# Designing a minibinder against a PD-(D/E)XK nuclease family protein

The target is a PD-(D/E)XK nuclease family protein from Pseudomonadota, possibly a single domain of it: PAAALDFAALRALLVEHGYPDVALESGTLAGFFKGFIDMIVEHDGRFWIVDWKSNHLGATPNAYGPAALDAAMADHAYHLQALLYTVALHRYLRVRLPGYDYDSHMAGYLYLFVRGVRPGWSSGGRPSCVHARRPSRELVEALDALMRKERA

The starting design is a 68-residue minibinder: MEKVIYEAEIKFNGVKLEIKLYKAPSYERLLEAIAAFITLVANSKAKRSKLRAYFSDGSIVEISLIRE

A model of the two together, with the target as the first chain:
Amino acid sequence: PAAALDFAALRALLVEHGYPDVALESGTLAGFFKGFIDMIVEHDGRFWIVDWKSNHLGATPNAYGPAALDAAMADHAYHLQALLYTVALHRYLRVRLPGYDYDSHMAGYLYLFVRGVRPGWSSGGRPSCVHARRPSRELVEALDALMRKERA
Amino acid sequence: MEKVIYEAEIKFNGVKLEIKLYKAPSYERLLEAIAAFITLVANSKAKRSKLRAYFSDGSIVEISLIRE
């Protein structure tokens, strides 16, 4: 089928590019494909996908530090959601932005865990509760191709 | 929660902030845009910065910063 997604290929691609493997439930994945990017931010000629998460990860700053956020992203498959949103934005900008170039215009995604927004909470010189990553062009293009599957 | 296009200006400590609202963003959307601004822009040393947040409901929040 033209819209079918090969889950095994998807999972392999993520792992190959340094992302956690994904524990998939069919309803969860279908929700990702039907979801809308909540907020797109344009700044310095670059575009960010910004998403707000209300997860309660703990009552201390360490609960929202980099390692804890990496674990939460993996635990809830938010990295997959973020990658799919990145493909969607990539497709949109390719059509709508004159002179679009991934390396120049795609800033990546920023997941903000709002329950960790507290005065004085920081980790390693950056704000706690912020998970930001820019997927490689190679990964986004490979995901795009996988999701488009040609029927020759 | 509907908003008309608003323009607001805030000055303090040699910094000017200008906030523009388009297509009636909700209070929640405004707060989300401000948070993104703080995350992405507030630590910048640039004399001029602009952030534009586009929401799925079609509303837009624009925040500009000018340092003196």
């Amino acid at each position: 089928p033209a819209a079918a997604l090969d889950f095994a290929a998807l999972r392999a691609l993520l792992v190959e590019h340094g992302y956690p493997d994904v524990a998939l439930e069919s309803g969860t994945l279908a929700g990702f494909f039907k979801g809308f990017i909540d907020m797109i931010v344009e700044h310095d000629g670059r575009f960010w996908i910004v998403d707000w998460k209300s997860n309660h990860l703990g009552a201390t700053p360490n609960a929202y530090g980099p390692a804890a956020l990496d674990a939460a992203m993996a635990d809830h498959a938010y990295h997959l959601q973020a990658l799919l949103y990145t493909v969607a934005l990539h497709r949109y900008l390719r059509v709508r932005l004159p002179g679009y170039d991934y390396d120049s215009h795609m800033a990546g995604y920023l997941y903000l865990f709002v329950r960790g927004v507290r005065p004085g909470w920081s980790s390693g010189g950056r704000p706690s509760c912020v998970h930001a990553r820019r997927p490689s062009r190679e990964l986004v293009e490979a995901l795009d191709a996988l999701m488009r599957k040609e029927r020759a | 929660m509907e908003k008309v296009i608003y323009e607001a200006e805030i000055k303090f400590n040699g910094v000017k902030l200008e906030i523009k609202l388009y297509k009636a963003p909700s209070y929640e959307r405004l707060l989300e845009a401000i948070a993104a601004f703080i995350t992405l822009v507030a630590n910048s040393k640039a004399k001029r910065s602009k952030l534009r947040a586009y929401f799925s409901d079609g509303s837009i929040v624009e925040i500009s910063l000018i340092r003196e």

The site lies mainly on strands of the target, including the run from M39 to H43, the nonpolar residues W48, V50, W52, L110 and L112, and the nearby V130. Loops contribute D38, D44 and V117. The binder's third strand pairs with the target through backbone hydrogen bonds at I40 and E42, while its first helix covers the neighboring nonpolar side chains.

All structures and outcomes here are computed, so the effects on binding are plausible predictions rather than measurements. Each mutant is made from the running best and compared with it. Replacements always refer to the binder.

## The helix and the paired strand

The first mutant combines L40Q and Y54D, and predicted binding is greatly reduced. In the starting design, helix residue L40 rests against the target's W48 and L110. Strand residue Y54 lies against the target's I40, pairs with its backbone and hydrogen-bonds to E42. The mutant cannot be placed reliably, so its contacts are unknown. Glutamine may suit the nonpolar patch poorly, and aspartate may repel E42, but the effects cannot be separated. Both replacements are dropped.

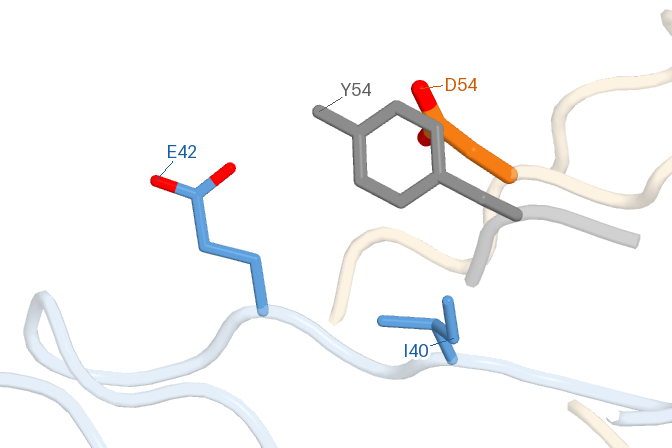
Y54D near target I40 and E42, with the mutant laid onto the earlier design's pose; in close-ups the old side chain is gray, the new one orange and the target's residues blue. Each close-up shows one of several predicted models, with close polar atoms joined by dashes; a bond that most other predictions lack is treated as absent in the text.

With E32K, in the helix, predicted binding is improved. The glutamate lay against the target's M39 and W52 but held a negative charge close to D38. Lysine keeps those nonpolar contacts and forms a salt bridge with D38, although the binder's R29 gives up its own. Relief of charge repulsion is the likely benefit. This mutant becomes the running best.

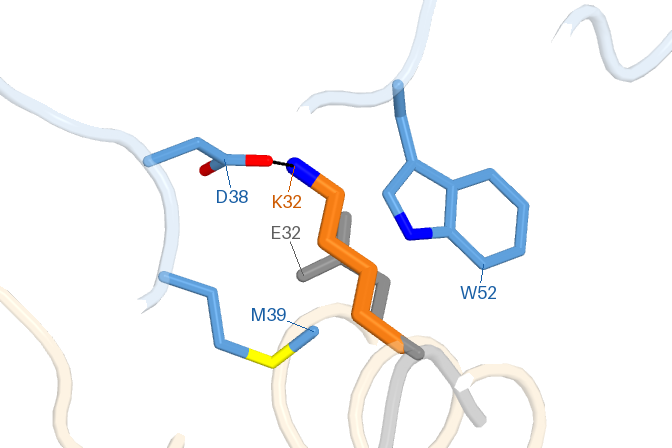
E32K with target D38, M39 and W52.

Next come T39V in the helix and A53V in the strand, which together improve predicted binding. Position 39 trades threonine's contact with the target's V130 for a light touch on L110. Valine at 53 keeps alanine's contact with the target's M39 and also reaches V41. Elsewhere, R29 takes the D38 salt bridge back from K32, S56 gains hydrogen bonding to D38, and L40 loses contact with L110. More nonpolar surface plausibly suits this site, though neither replacement can be credited alone. Both are carried forward.

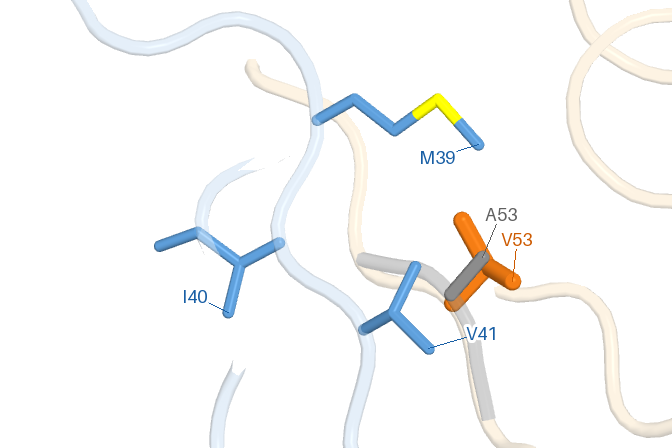
A53V with target M39, I40 and V41.

## The surroundings of target H43

L40Y greatly reduces predicted binding. Leucine sits against the target's V41 and W48, whereas tyrosine leaves them to contact and hydrogen-bond with H43. The new bond apparently cannot make up for the poorer fit of a large ring in this nonpolar patch. Leucine stays.

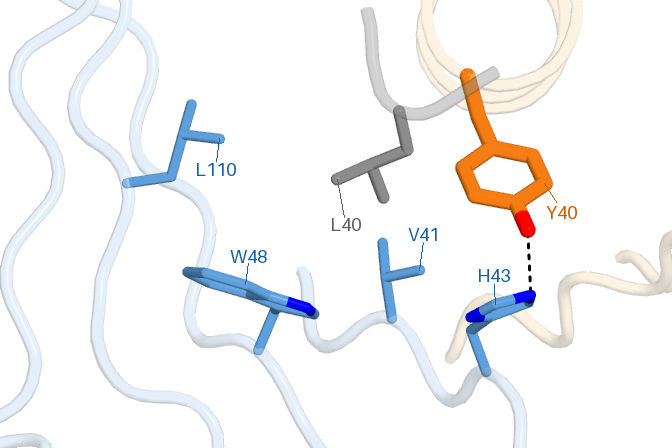
L40Y with target V41, H43, W48 and L110.

Predicted binding is improved by S49E, in the third strand. Serine only grazed the target's H43, but the longer glutamate hydrogen-bonds to it. The binder's L51 also meets H43 now, while V39 gains contact with L112 and L40 regains L110. These gains seem to outweigh placing a negative charge near the target's D44, and E49 joins the running best.

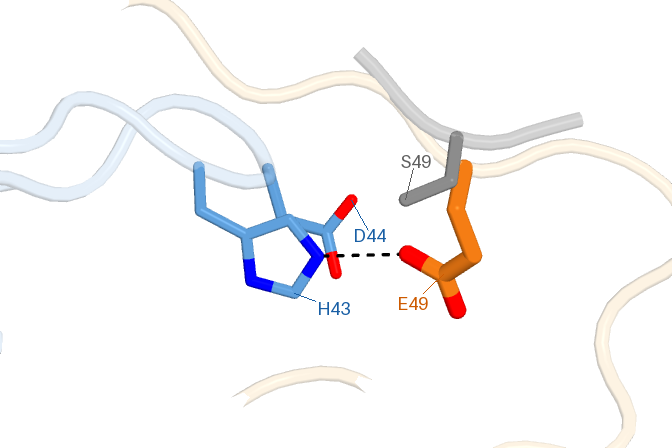
S49E with target H43 and D44.

## The nonpolar face and its rim

A mutant carrying E7R, A35F and L51A shows improved predicted binding. Position 7, in the first strand, makes no lasting target contact with either side chain. In the helix, alanine at 35 touched only the target's W52, while phenylalanine extends to L112 and V117 as well. Shortening strand residue 51 gives up the target's V41 but retains H43. The added aromatic surface is a tempting explanation, yet this mutant does not isolate it. All three replacements enter the running best.

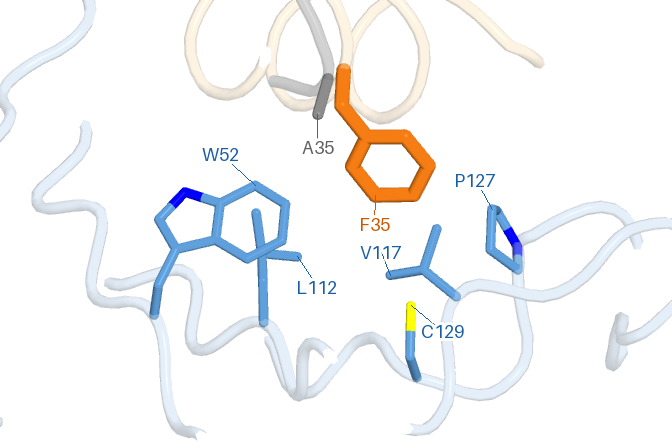
A35F with target W52, L112, V117, P127 and C129.

V41L leaves predicted binding essentially unchanged. At this helix position, leucine turns a glancing contact with the target's H43 into a fuller one, but the binder's A51 loses its contact with the same histidine. One contact may simply substitute for the other, and valine is retained.

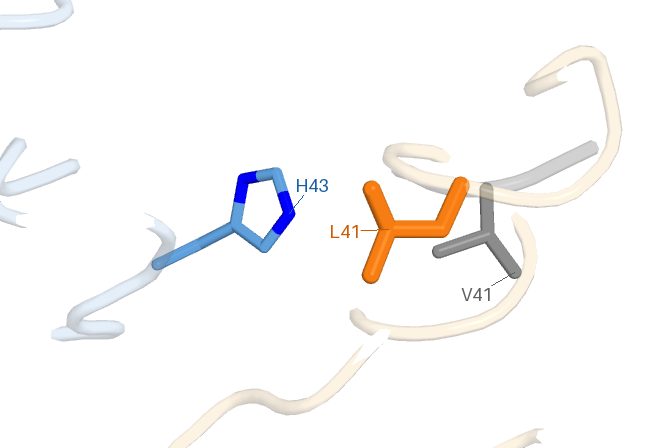
V41L with target H43.

After A36V, also in the helix, predicted binding is about the same. Alanine brushes the target's M39, V50 and L112. Valine presses more closely against them and adds W52, while the binder's V39 loses L110. Filling space in one place may loosen the fit nearby, so extra contact need not bring a gain. The running best keeps alanine.

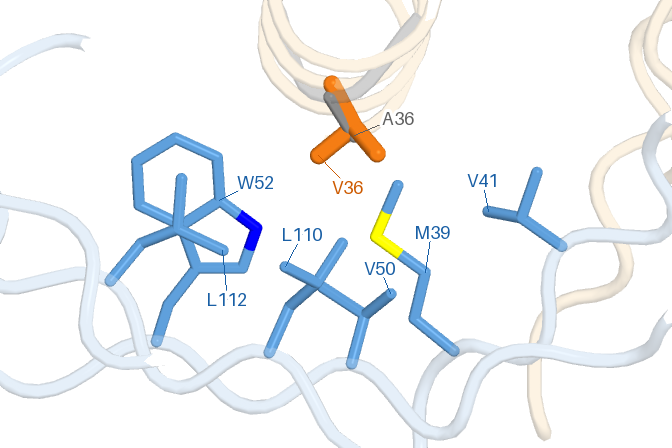
A36V with target M39, V41, V50, W52, L110 and L112.

Combining L40Y, Y54F and F55I greatly reduces predicted binding. This time tyrosine at 40 stays against the target's W48 and L110, but loses V41. In the strand, F54 preserves the backbone pairing but lacks the hydroxyl that bonded to E42, and I55 keeps M39 while losing D38. The binder's R52 gains a salt bridge with E42, but R29 loses its bridge and V39 loses L110 and V130. Since L40Y was very costly alone, it could account for much of the decline. None of these replacements is kept.

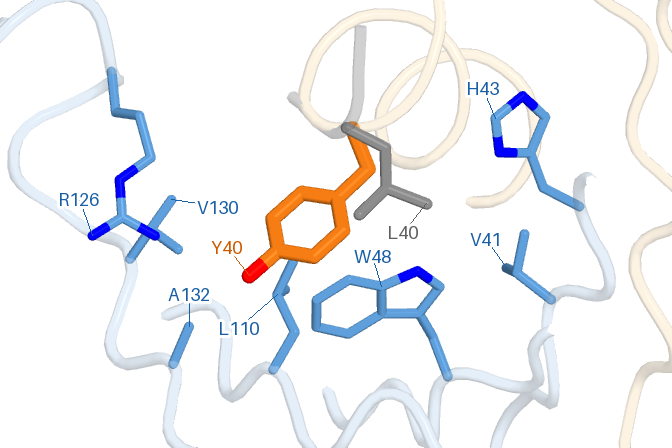
L40Y with target V41, H43, W48, L110, R126, V130 and A132.

## Side chains along the third strand

For the mutant with E49R, V53I and F55L, predicted binding is reduced. Arginine removes the like-charge pairing with the target's D44, but it also loses the H43 hydrogen bond and finds no stable partner. I53 touches the same target residues as valine, M39 and V41, while L55 retains M39 but not D38. The binder also loses contacts from K32 to M39 and A51 to H43, and a hydrogen bond from S56 to D38. Both ends of the strand appear less well held, though the cause cannot be assigned to one replacement. The running best stands.

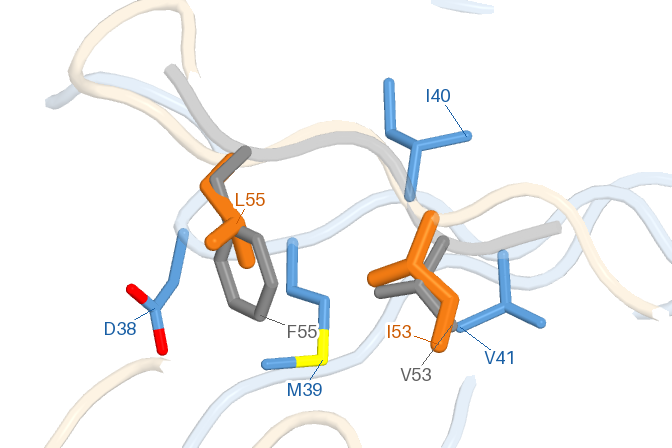
V53I and F55L with target D38, M39, I40 and V41.

## Contacts around target W52, L112 and H43

F35L has no appreciable effect on predicted binding. Leucine keeps the target's W52 but gives up L112 and V117. The ring's longer reach therefore seems dispensable, which cautions against crediting those contacts with the earlier improvement. Phenylalanine remains in the running best.

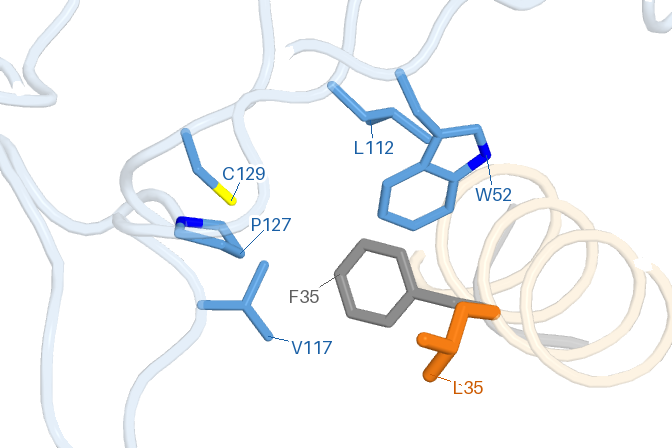
F35L with target W52, L112, V117, P127 and C129.

When F35E, E49Q and A51W are made together, predicted binding is greatly reduced. E35 touches only the target's V117, Q49 lies against H43 without the hydrogen bond, and W51 contacts V41 as well as H43. The helix contacts also shift: A36 gains W52 and L40 gains V130, while K32 loses M39 and V39 loses L110 and V130. A charge on the nonpolar face, the missing bond and crowding by tryptophan could each contribute. The mutant is discarded.

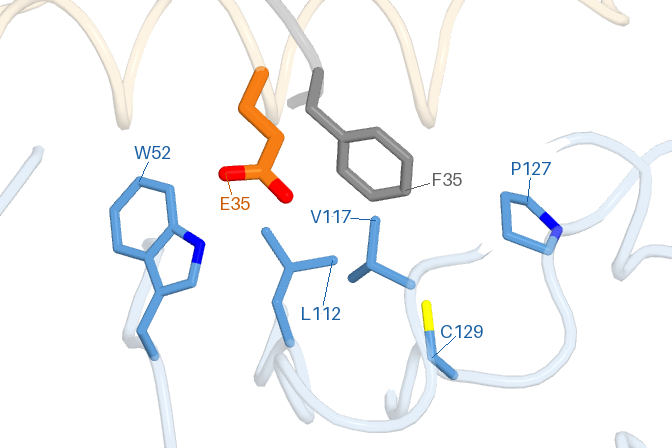
F35E with target W52, L112, V117, P127 and C129.

Predicted binding is effectively unchanged by V39I. Isoleucine keeps the target's V130 and exchanges L110 for L112, which the binder's F35 then no longer touches. Either branched nonpolar side chain appears to fit, and valine stays.

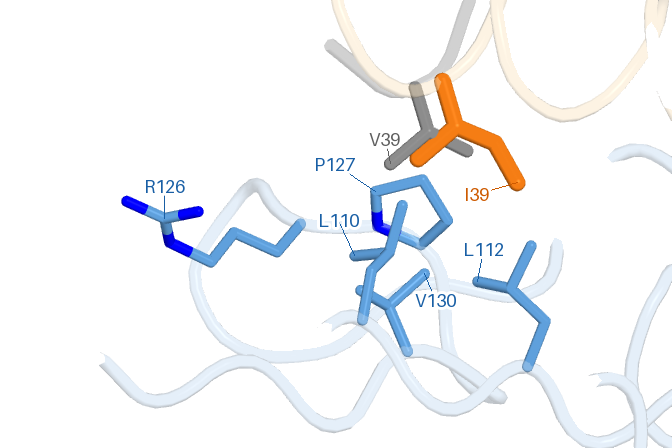
V39I with target L110, L112, R126, P127 and V130.

## The helix beside target M39

A33R brings a large reduction in predicted binding. Alanine makes only light contact with the target's M39, and the arginine mutant yields no trustworthy model of the complex. There may be too little room for a long, charged side chain, or the binder's own fold may suffer; the contacts cannot settle this. Alanine is kept.

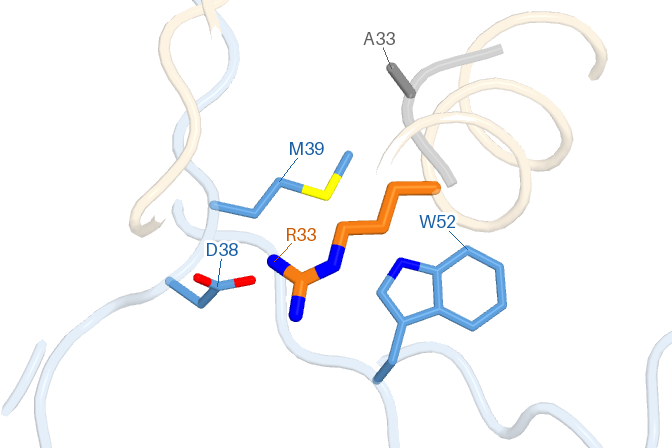
A33R near target D38, M39 and W52, with the mutant laid onto the earlier design's pose.

With K32R, predicted binding stays much the same. Arginine remains against the target's W52 but loses M39. Neither side chain forms a salt bridge with D38 in this background, consistent with the idea that removing the original negative charge was what mattered. Lysine is retained.

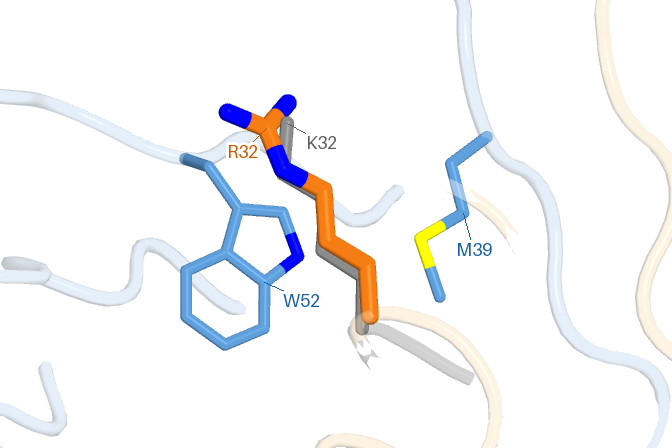
K32R with target M39 and W52.

## The strand opposite target V41 and H43

A51D reduces predicted binding. Alanine simply touches the target's H43, whereas aspartate hydrogen-bonds to it and also contacts V41. However, the binder's E49 loses its own bond to H43. The mutant thus swaps one hydrogen bond for another while placing a charge against a nonpolar residue, probably a poor exchange. The replacement is not adopted.

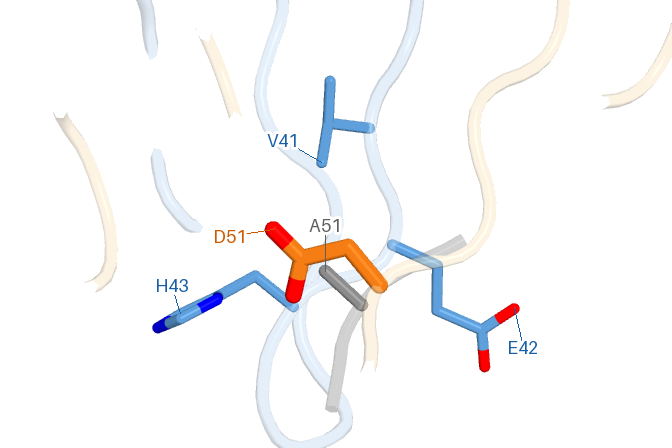
A51D with target V41, E42 and H43.

## What the target asks of a binder

The best design overall carries E7R, E32K, A35F, T39V, S49E, L51A and A53V. Its predicted binding is greatly improved over the start, and its interface is modelled with confidence.

Its sequence is: MEKVIYRAEIKFNGVKLEIKLYKAPSYERLLKAIFAFIVLVANSKAKREKARVYFSDGSIVEISLIRE

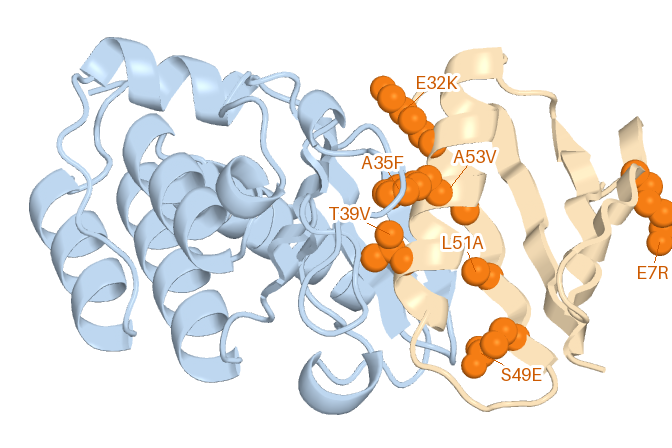
The final complex, with the target pale blue, the binder pale orange and the side chains that differ from the start shown as orange spheres.

The predictions favor a strand that pairs with the target's backbone from D38 to E42, through binder residues 52, 54 and 56. Along it, V53 and F55 cover the target's M39, Y54 hydrogen-bonds to E42, and E49 hydrogen-bonds to H43, with a small alanine nearby at 51. Near the target's D38, they favor lysine or arginine at binder position 32, with R29 supplying the salt bridge.

Over the nonpolar face, the predictions favor hydrophobic helix residues: phenylalanine or leucine at 35, valine or isoleucine at 39, and leucine at 40. Slightly larger side chains at 36 and 41 are tolerated without a predicted gain. The choices they disfavor are glutamate at 32, arginine at 33, tyrosine at 40 and aspartate at 51. The last two show that a new hydrogen bond can leave a design worse off when it displaces existing contacts.